# Shaping a minibinder against a galectin

The target is a galectin from Lipotes vexillifer, possibly a single domain of the full protein. Galectins are a family known for recognizing β-galactoside sugars.

Target sequence: MAEIYKVPYRTSLANGFEVGTVMRIRGVVPKNADRFYINLLCSDEPDSEIVLHFNPRLDESSVVFNALKCGDWVLEEFGSGSAFQRGEAFDLLLIAKIKGFKVVMEDKEYHHFRYRIAAGRAFLVEVGGDVQLELVKIF

The starting design is a 74-residue minibinder: MGLQIVPAEELEKILGPLEIKGKRFIVYLDDDEPGYIIVINEEAPPKSLQVPVTPEQYEQLKELMEKLREEEKQ

The predicted pose of the binder on its target:
Amino acid sequence: MAEIYKVPYRTSLANGFEVGTVMRIRGVVPKNADRFYINLLCSDEPDSEIVLHFNPRLDESSVVFNALKCGDWVLEEFGSGSAFQRGEAFDLLLIAKIKGFKVVMEDKEYHHFRYRIAAGRAFLVEVGGDVQLELVKIF
Amino acid sequence: MGLQIVPAEELEKILGPLEIKGKRFIVYLDDDEPGYIIVINEEAPPKSLQVPVTPEQYEQLKELMEKLREEEKQ
Repeated sequence: MAEIYKVPYRTSLANGFEVGTVMRIRGVVPKNADRFYINLLCSDEPDSEIVLHFNPRLDESSVVFNALKCGDWVLEEFGSGSAFQRGEAFDLLLIAKIKGFKVVMEDKEYHHFRYRIAAGRAFLVEVGGDVQLELVKIF
Repeated sequence: MGLQIVPAEELEKILGPLEIKGKRFIVYLDDDEPGYIIVINEEAPPKSLQVPVTPEQYEQLKELMEKLREEEKQ
């Protein structure tokens, strides 16, 4: 049995999620899951900008990527809805590349999200919603 | 293309000595940016390194990782 993290899970980034930063998340989607999210936040304030909102939606069979910039959601991007399944484990990397975040699911590239807010401005990671976390590591 | 766990000695045969220590690394090959790779040690201390590679080294890594992935299926 993998580790159990308290959800919502939050961890601070001393130097931000700068280019070259890698985050690994392993977890399980519960059998009754609707949605979960991974947010890269500028701060812990309620009105914080969200550098990346990565939102698997089991209830819509979709995966949404967006940013919250100056109080407004920008244009949604979609990844394949089949990437996450209820009752199944996942293992992903989120990589800050020069032009955007790259999401790698297991051993394959899943999505590339071009920066709308500089990655180095993300100082807090939050993972919440309908997810059981086994591992969150930042390199 | 993709991610693979690679023994350090196999990786060092292609790249030479690395500035990151470990027995096994997670290696990521990015098809969009083949001029360097990402090498990750998840053990203590956790660390990643971006390593510049030649086109020949990239192809050698791709072949190695495909071989290792095939071995895991068996």

The target site is mostly β-strand. It includes the nonpolar side chains of V22, L93, I95 and V104 and the charges of R24, K102, E109 and K137, with loops contributing K97, I98, K99, D107 and F139.

Every structure and binding outcome here is computed, and none has been measured. Each round makes substitutions in the current lead, the best binder so far, and is compared with it.

## Round 1: Y28W/Q50S

Y28W/Q50S is predicted to bind worse than the starting design, which remains the lead. It enlarges a ring on strand 2 and shortens a polar side chain on strand 4. Neither design settles into a reliable pose, so contacts cannot explain the difference.

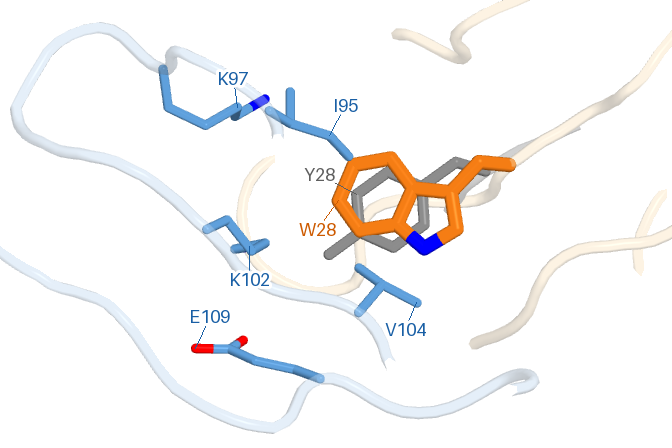
Y28W near target I95, K102 and V104, with the old side chain in gray, the new one in orange and target residues in blue. Only one of the repeated predictions is pictured each time, with dashes for its possible hydrogen bonds; some don't hold up in repeat predictions, and the text doesn't count them.

## Round 2: M1H

Against the current lead, M1H is predicted to leave binding about the same, and it is not kept. With histidine at the start of strand 1, the binder's placement is still uncertain.

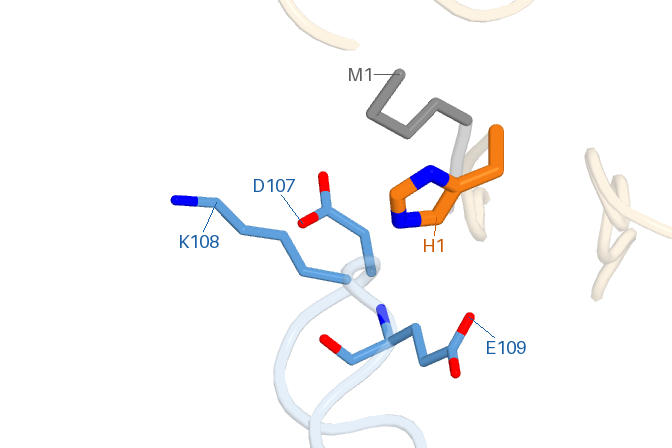
M1H with target D107, K108 and E109.

## Round 3: P46S

In this model, P46S appears to weaken binding and is dropped. Serine should loosen a loop that proline constrains, but there is no trustworthy pose in which to check the consequences.

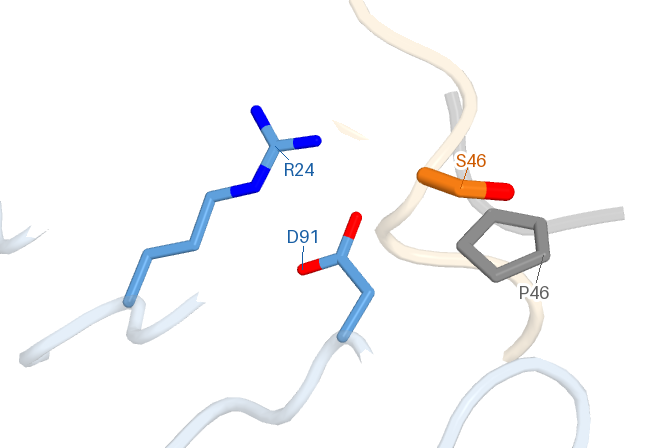
P46S with target R24 and D91, the old binder laid onto the new pose.

## Round 4: E42D/S48P

E42D/S48P versus the current lead: predicted worse, and discarded. A loop acid gets shorter, and strand 4 receives a proline, which often disrupts strands. The pose remains unresolved, and neither substitution can be singled out.

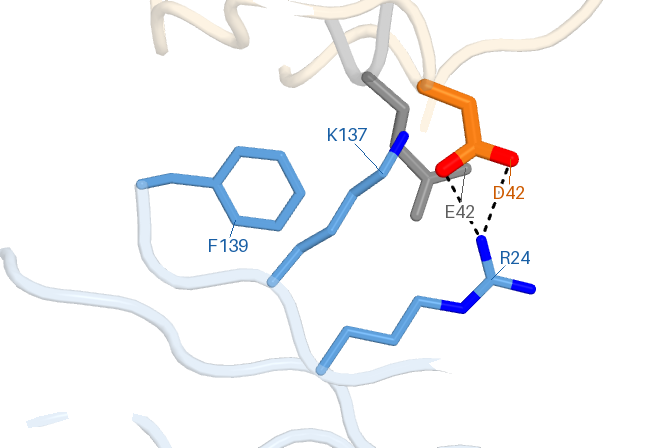
E42D with target R24, K137 and F139.

## Round 5: I26E/A44G

I26E/A44G is predicted to make a better binder and becomes the lead. A defined pose emerges, with E26 on strand 2 forming a salt bridge to target R24, while G44 in a loop has no consistent contact. Pairing an acid with that arginine is a plausible explanation, though the glycine could contribute through loop shape.

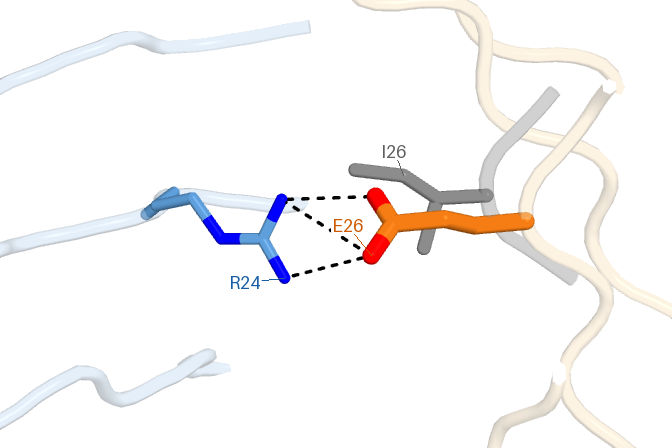
I26E with target R24.

## Round 6: Y36T

Y36T appears to improve modelled binding and is carried forward. The tyrosine on strand 3 had no lasting contact, and threonine only grazes target K97. Binder E33 and S48 even lose hydrogen bonds to the backbone of target I98 and F139, respectively. Threonine generally suits β-strands, but the contacts do not explain the gain.

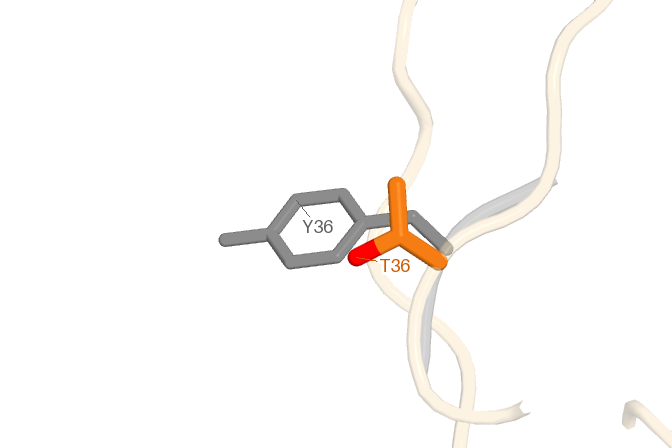
Y36T, with no target residue close enough to be drawn.

## Round 7: P46S/Q50E

P46S/Q50E comes out far worse in predicted binding, so the lead stands. P46 rested against target K137 and F139, whereas serine keeps only F139. Position 50 trades contact with target G20 for a salt bridge to K97, and binder E42 gains a backbone hydrogen bond to K137. Losing proline is a reasonable suspect given round 3, although the effects are not separated here.

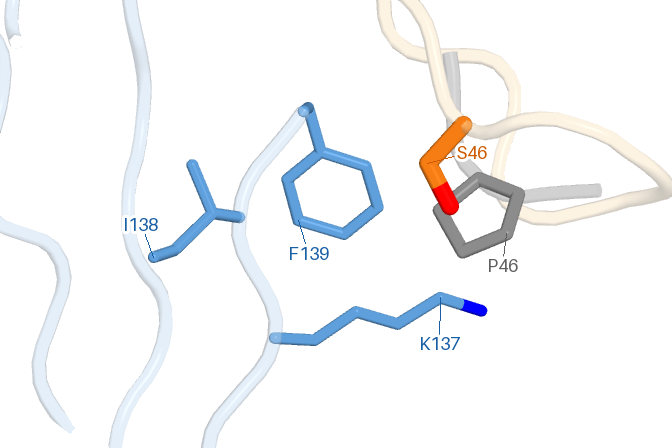
P46S with target K137, I138 and F139.

## Round 8: D32I/I40V

Against the current lead, D32I/I40V is predicted to bind far more poorly and is set aside. The pose becomes unreliable. Loop residue D32 had formed a salt bridge with target K102, despite lying near the like-charged E109, and I40 on strand 3 had covered target V22 and F139. Either removing the charge or trimming the hydrophobic side chain could be responsible.

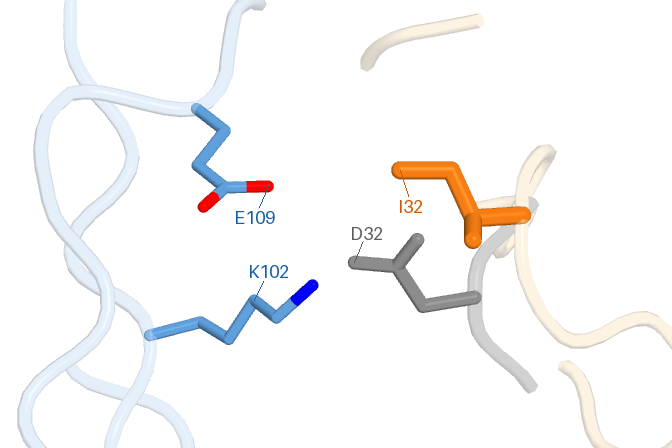
D32I with target K102 and E109, the variant laid onto the earlier design's pose.

## Round 9: L3F

In this model, L3F makes binding far worse and is not kept. L3, on strand 1, nestles against target L93 and D107 and shares a backbone hydrogen bond with D107. Phenylalanine loses that bond and merely brushes target R24, D91 and D107. Elsewhere, new contacts form with target I95 and G20 while the binder's loop loses contact with K97 and I98. The ring seems to fit poorly enough to shift the whole binder.

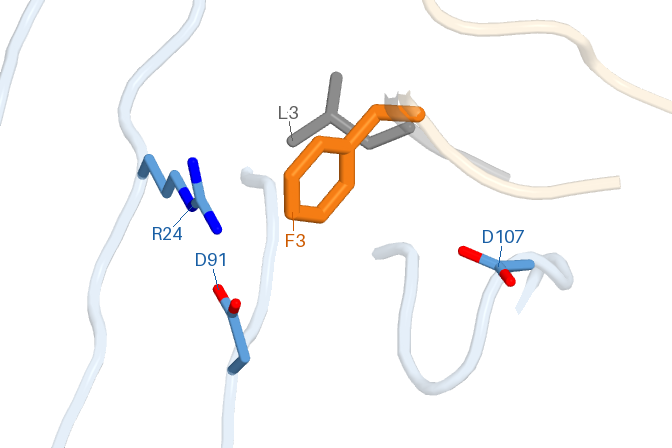
L3F with target R24, D91 and D107, the old binder laid onto the new pose.

## Round 10: Y28F/P46S/Q50E

Y28F/P46S/Q50E versus the current lead: predicted far worse, and dropped. Y28 had lain against target I95 and V104, P46 against K137 and F139, and Q50 against G20, but the variant cannot be placed reliably. It contains the pair from round 7, so it says little about Y28F itself.

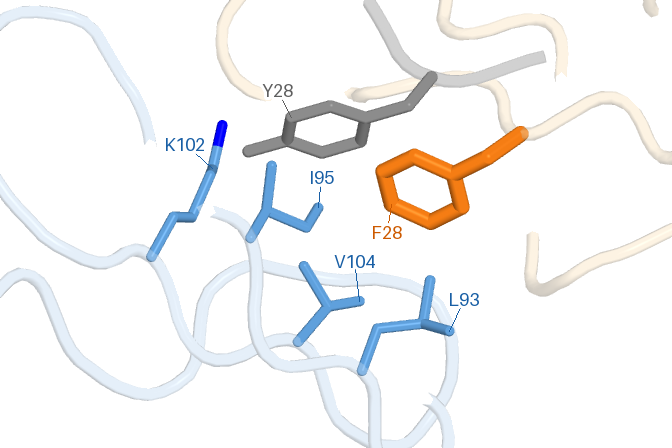
Y28F with target L93, I95, K102 and V104.

## Round 11: I38T

I38T is predicted to strengthen binding and gives the new lead. Both side chains, on strand 3, sit at the fringe of target V22, I95 and K97. The differences lie in a binder loop: D30 now leans on target K102, and E33 hydrogen-bonds to the backbone of target I98 and K99, while both give up salt bridges to K97. The smaller, polar threonine may let that loop settle more favorably.

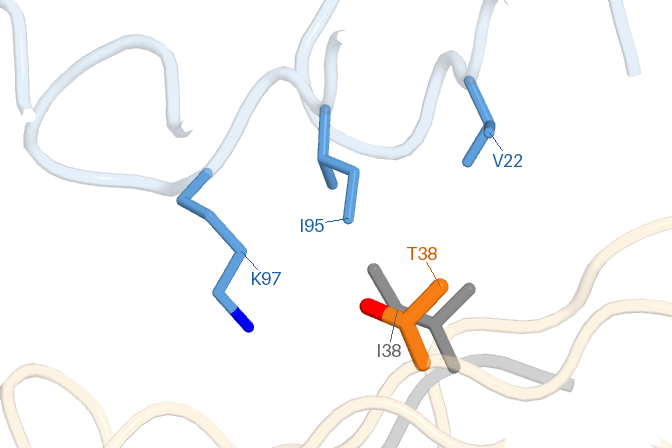
I38T with target V22, I95 and K97.

## Round 12: L3K/E33Q/Q50E

L3K/E33Q/Q50E appears far worse at binding in the model and is discarded. No dependable pose survives. The variant puts a charge where L3 met target L93 and V104, neutralizes E33 beside the target's K97–K99 loop, and adds an acid near target G20. Their individual costs cannot be read from this round.

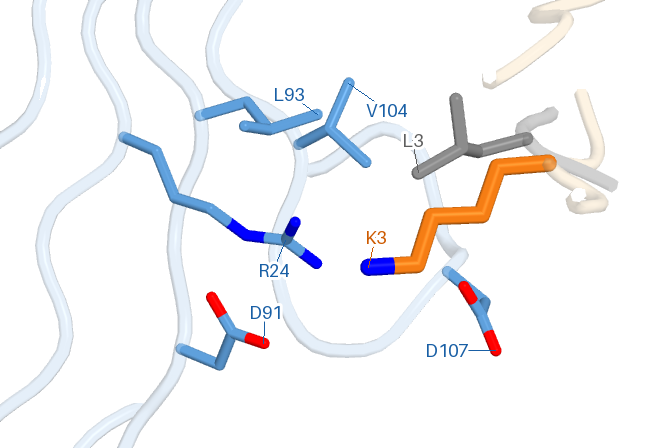
L3K with target R24, D91, L93, V104 and D107.

## Round 13: L3W

L3W is far worse than the current lead in computed binding, and leucine stays. Tryptophan still touches target D107 but loses the backbone hydrogen bond and the contacts with L93 and V104. As with phenylalanine, a bulky ring probably keeps strand 1 from seating.

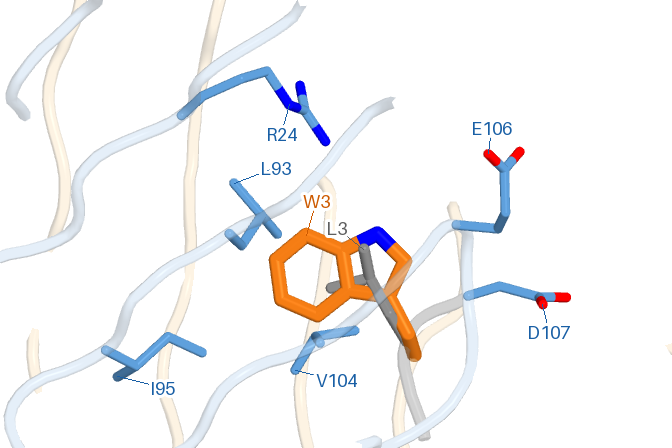
L3W with target R24, L93, V104 and D107.

## Round 14: Q4F/Y28F/Q50E

Against the current lead, Q4F/Y28F/Q50E is predicted to bind better, and all three substitutions are carried forward. Position 4 on strand 1 has no stable contact before or after. F28 keeps tyrosine's contacts with target I95, K102 and V104, giving up only the hydrogen bond to E109. E50 stays against target G20 and adds a salt bridge to K97.

Nearby, binder T36 gains a hydrogen bond to target K97, T38 closes onto I95, and S48 bonds to the G20 backbone, while E42 loses a salt bridge to target R26. No substitution earns the credit alone, but Q50E, seen earlier only in losing combinations, is evidently tolerated here.

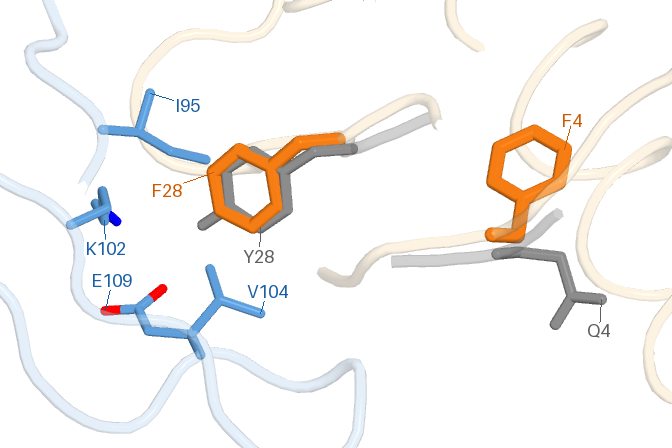
Y28F and Q4F, with target I95, K102, V104 and E109.

## Round 15: E33I

In this model, E33I leaves the binder far worse at binding and is dropped. Glutamate lay along target K97, I98 and K99, hydrogen-bonding to the backbone of the latter two. Isoleucine has no polar group to offer and makes no persistent contact. Binder L3 and S48 also slip off target V104 and V22, respectively, suggesting that E33 helps position the wider interface.

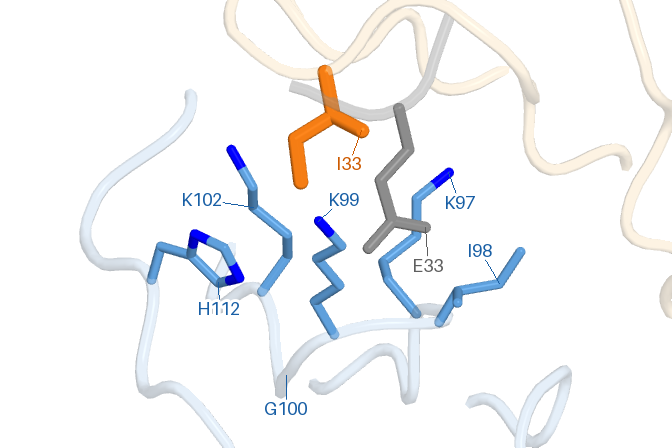
E33I with target K97, I98, K99 and K102.

## Round 16: L3K

L3K versus the current lead: predicted worse, and not kept. Lysine preserves the contact with target L93 and the backbone bond to D107, and adds a salt bridge to D107. However, it loses V104 and brings positive charge near target R24, costs that seem to outweigh the new ion pair.

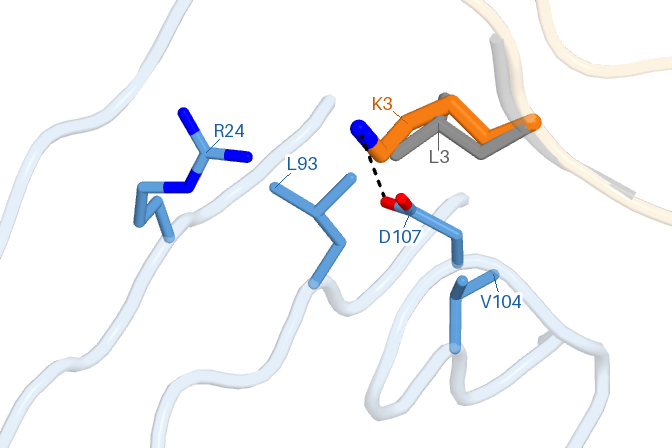
L3K with target R24, L93, V104 and D107.

## Round 17: E26Q/S48A/E50Q

E26Q/S48A/E50Q is predicted to weaken binding, leaving the lead unchanged. Q26 reduces the salt bridge with target R24 to a hydrogen bond. Q50 loses the bridge to target K97 and bonds to the G20 backbone, a bond that position 48 gives up as alanine, which touches V22 and F139. Binder D30 picks up a bridge to K97, but T38 leaves target I95. The result fits a preference for acids at 26 and 50, without isolating either.

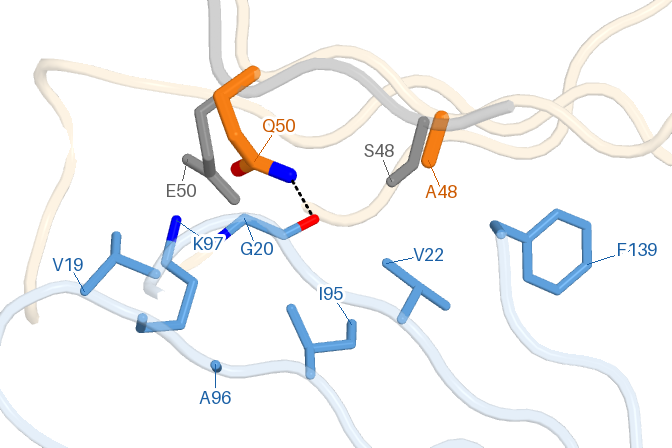
E50Q and S48A with target G20, V22, K97 and F139.

## Round 18: L3R

L3R appears to make modelled binding far worse and is set aside. Like lysine, arginine pairs with target D107 while crowding the positive R24. It loses L93, V104 and the backbone hydrogen bond, and binder F28 shifts from target K102 and V104 toward L93. Among the single substitutions at position 3, only lysine keeps L93 and the backbone bond, which may explain its smaller penalty.

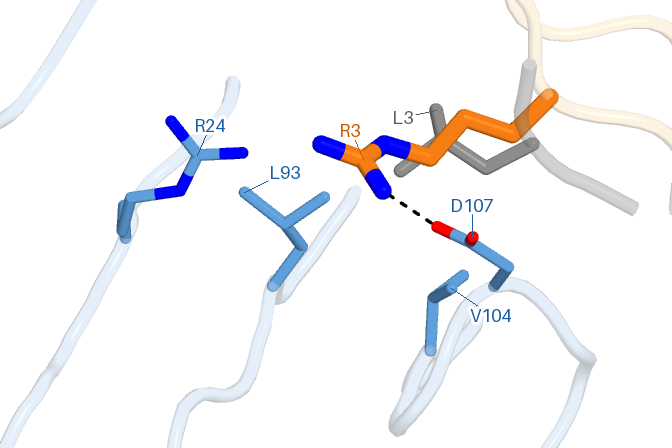
L3R with target R24, L93, V104 and D107.

## Round 19: N41F/E42D

N41F/E42D is about level with the current lead in predicted binding and is not adopted. Position 41 on strand 3 only skims target F139 with either side chain. The shorter D42 keeps the K137 salt bridge and F139 contact but no longer reaches target R24, so that bridge may be dispensable.

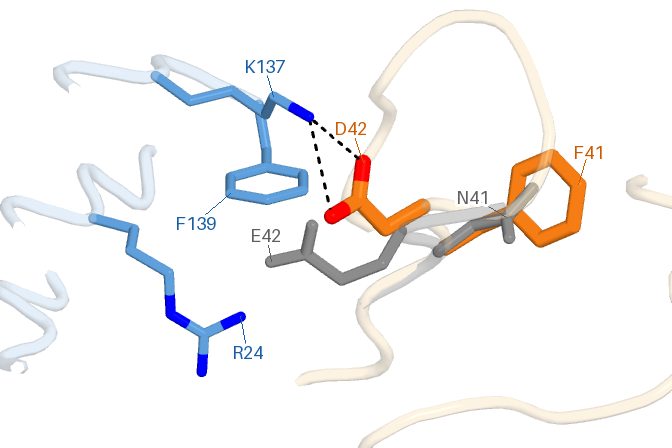
E42D and N41F with target R24, K137 and F139.

## What this target wants

The best design is the lead from round 14, carrying Q4F/I26E/Y28F/Y36T/I38T/A44G/Q50E. It is predicted to bind far better than the start, with a confidently modelled interface.

Final sequence: MGLFIVPAEELEKILGPLEIKGKRFEVFLDDDEPGTITVINEEGPPKSLEVPVTPEQYEQLKELMEKLREEEKQ

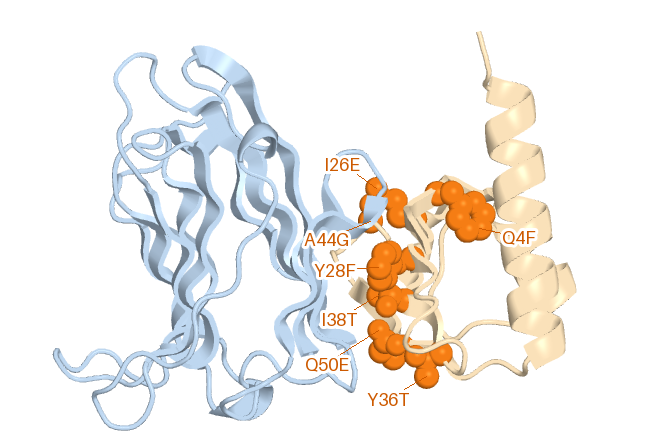
The final complex, with the target in pale blue, the binder in pale orange and side chains that differ from the start as orange spheres.

The predictions favor a nonpolar center. Leucine at binder position 3 fits against target L93 and V104 while its backbone bonds to D107. F28 covers target I95 and V104, I40 meets V22 and F139, and P46 rests on K137 and F139, though the evidence for these three is less direct.

Around that center, they favor acids facing the target's basic residues: binder E26 with R24, D30 and D32 with K102, E42 with K137, and E50 with K97. The clearest single-position evidence is for E33, which grips the backbone of target I98 and K99. Threonine is preferred to the larger original residues at binder positions 36 and 38, and S48 supplies a hydrogen bond to target G20.

The predictions argue against aromatic or positive side chains at position 3, a hydrophobic replacement for E33, and serine in place of P46. A new salt bridge is no guarantee of better predicted binding, especially when it costs a well-fitting nonpolar contact.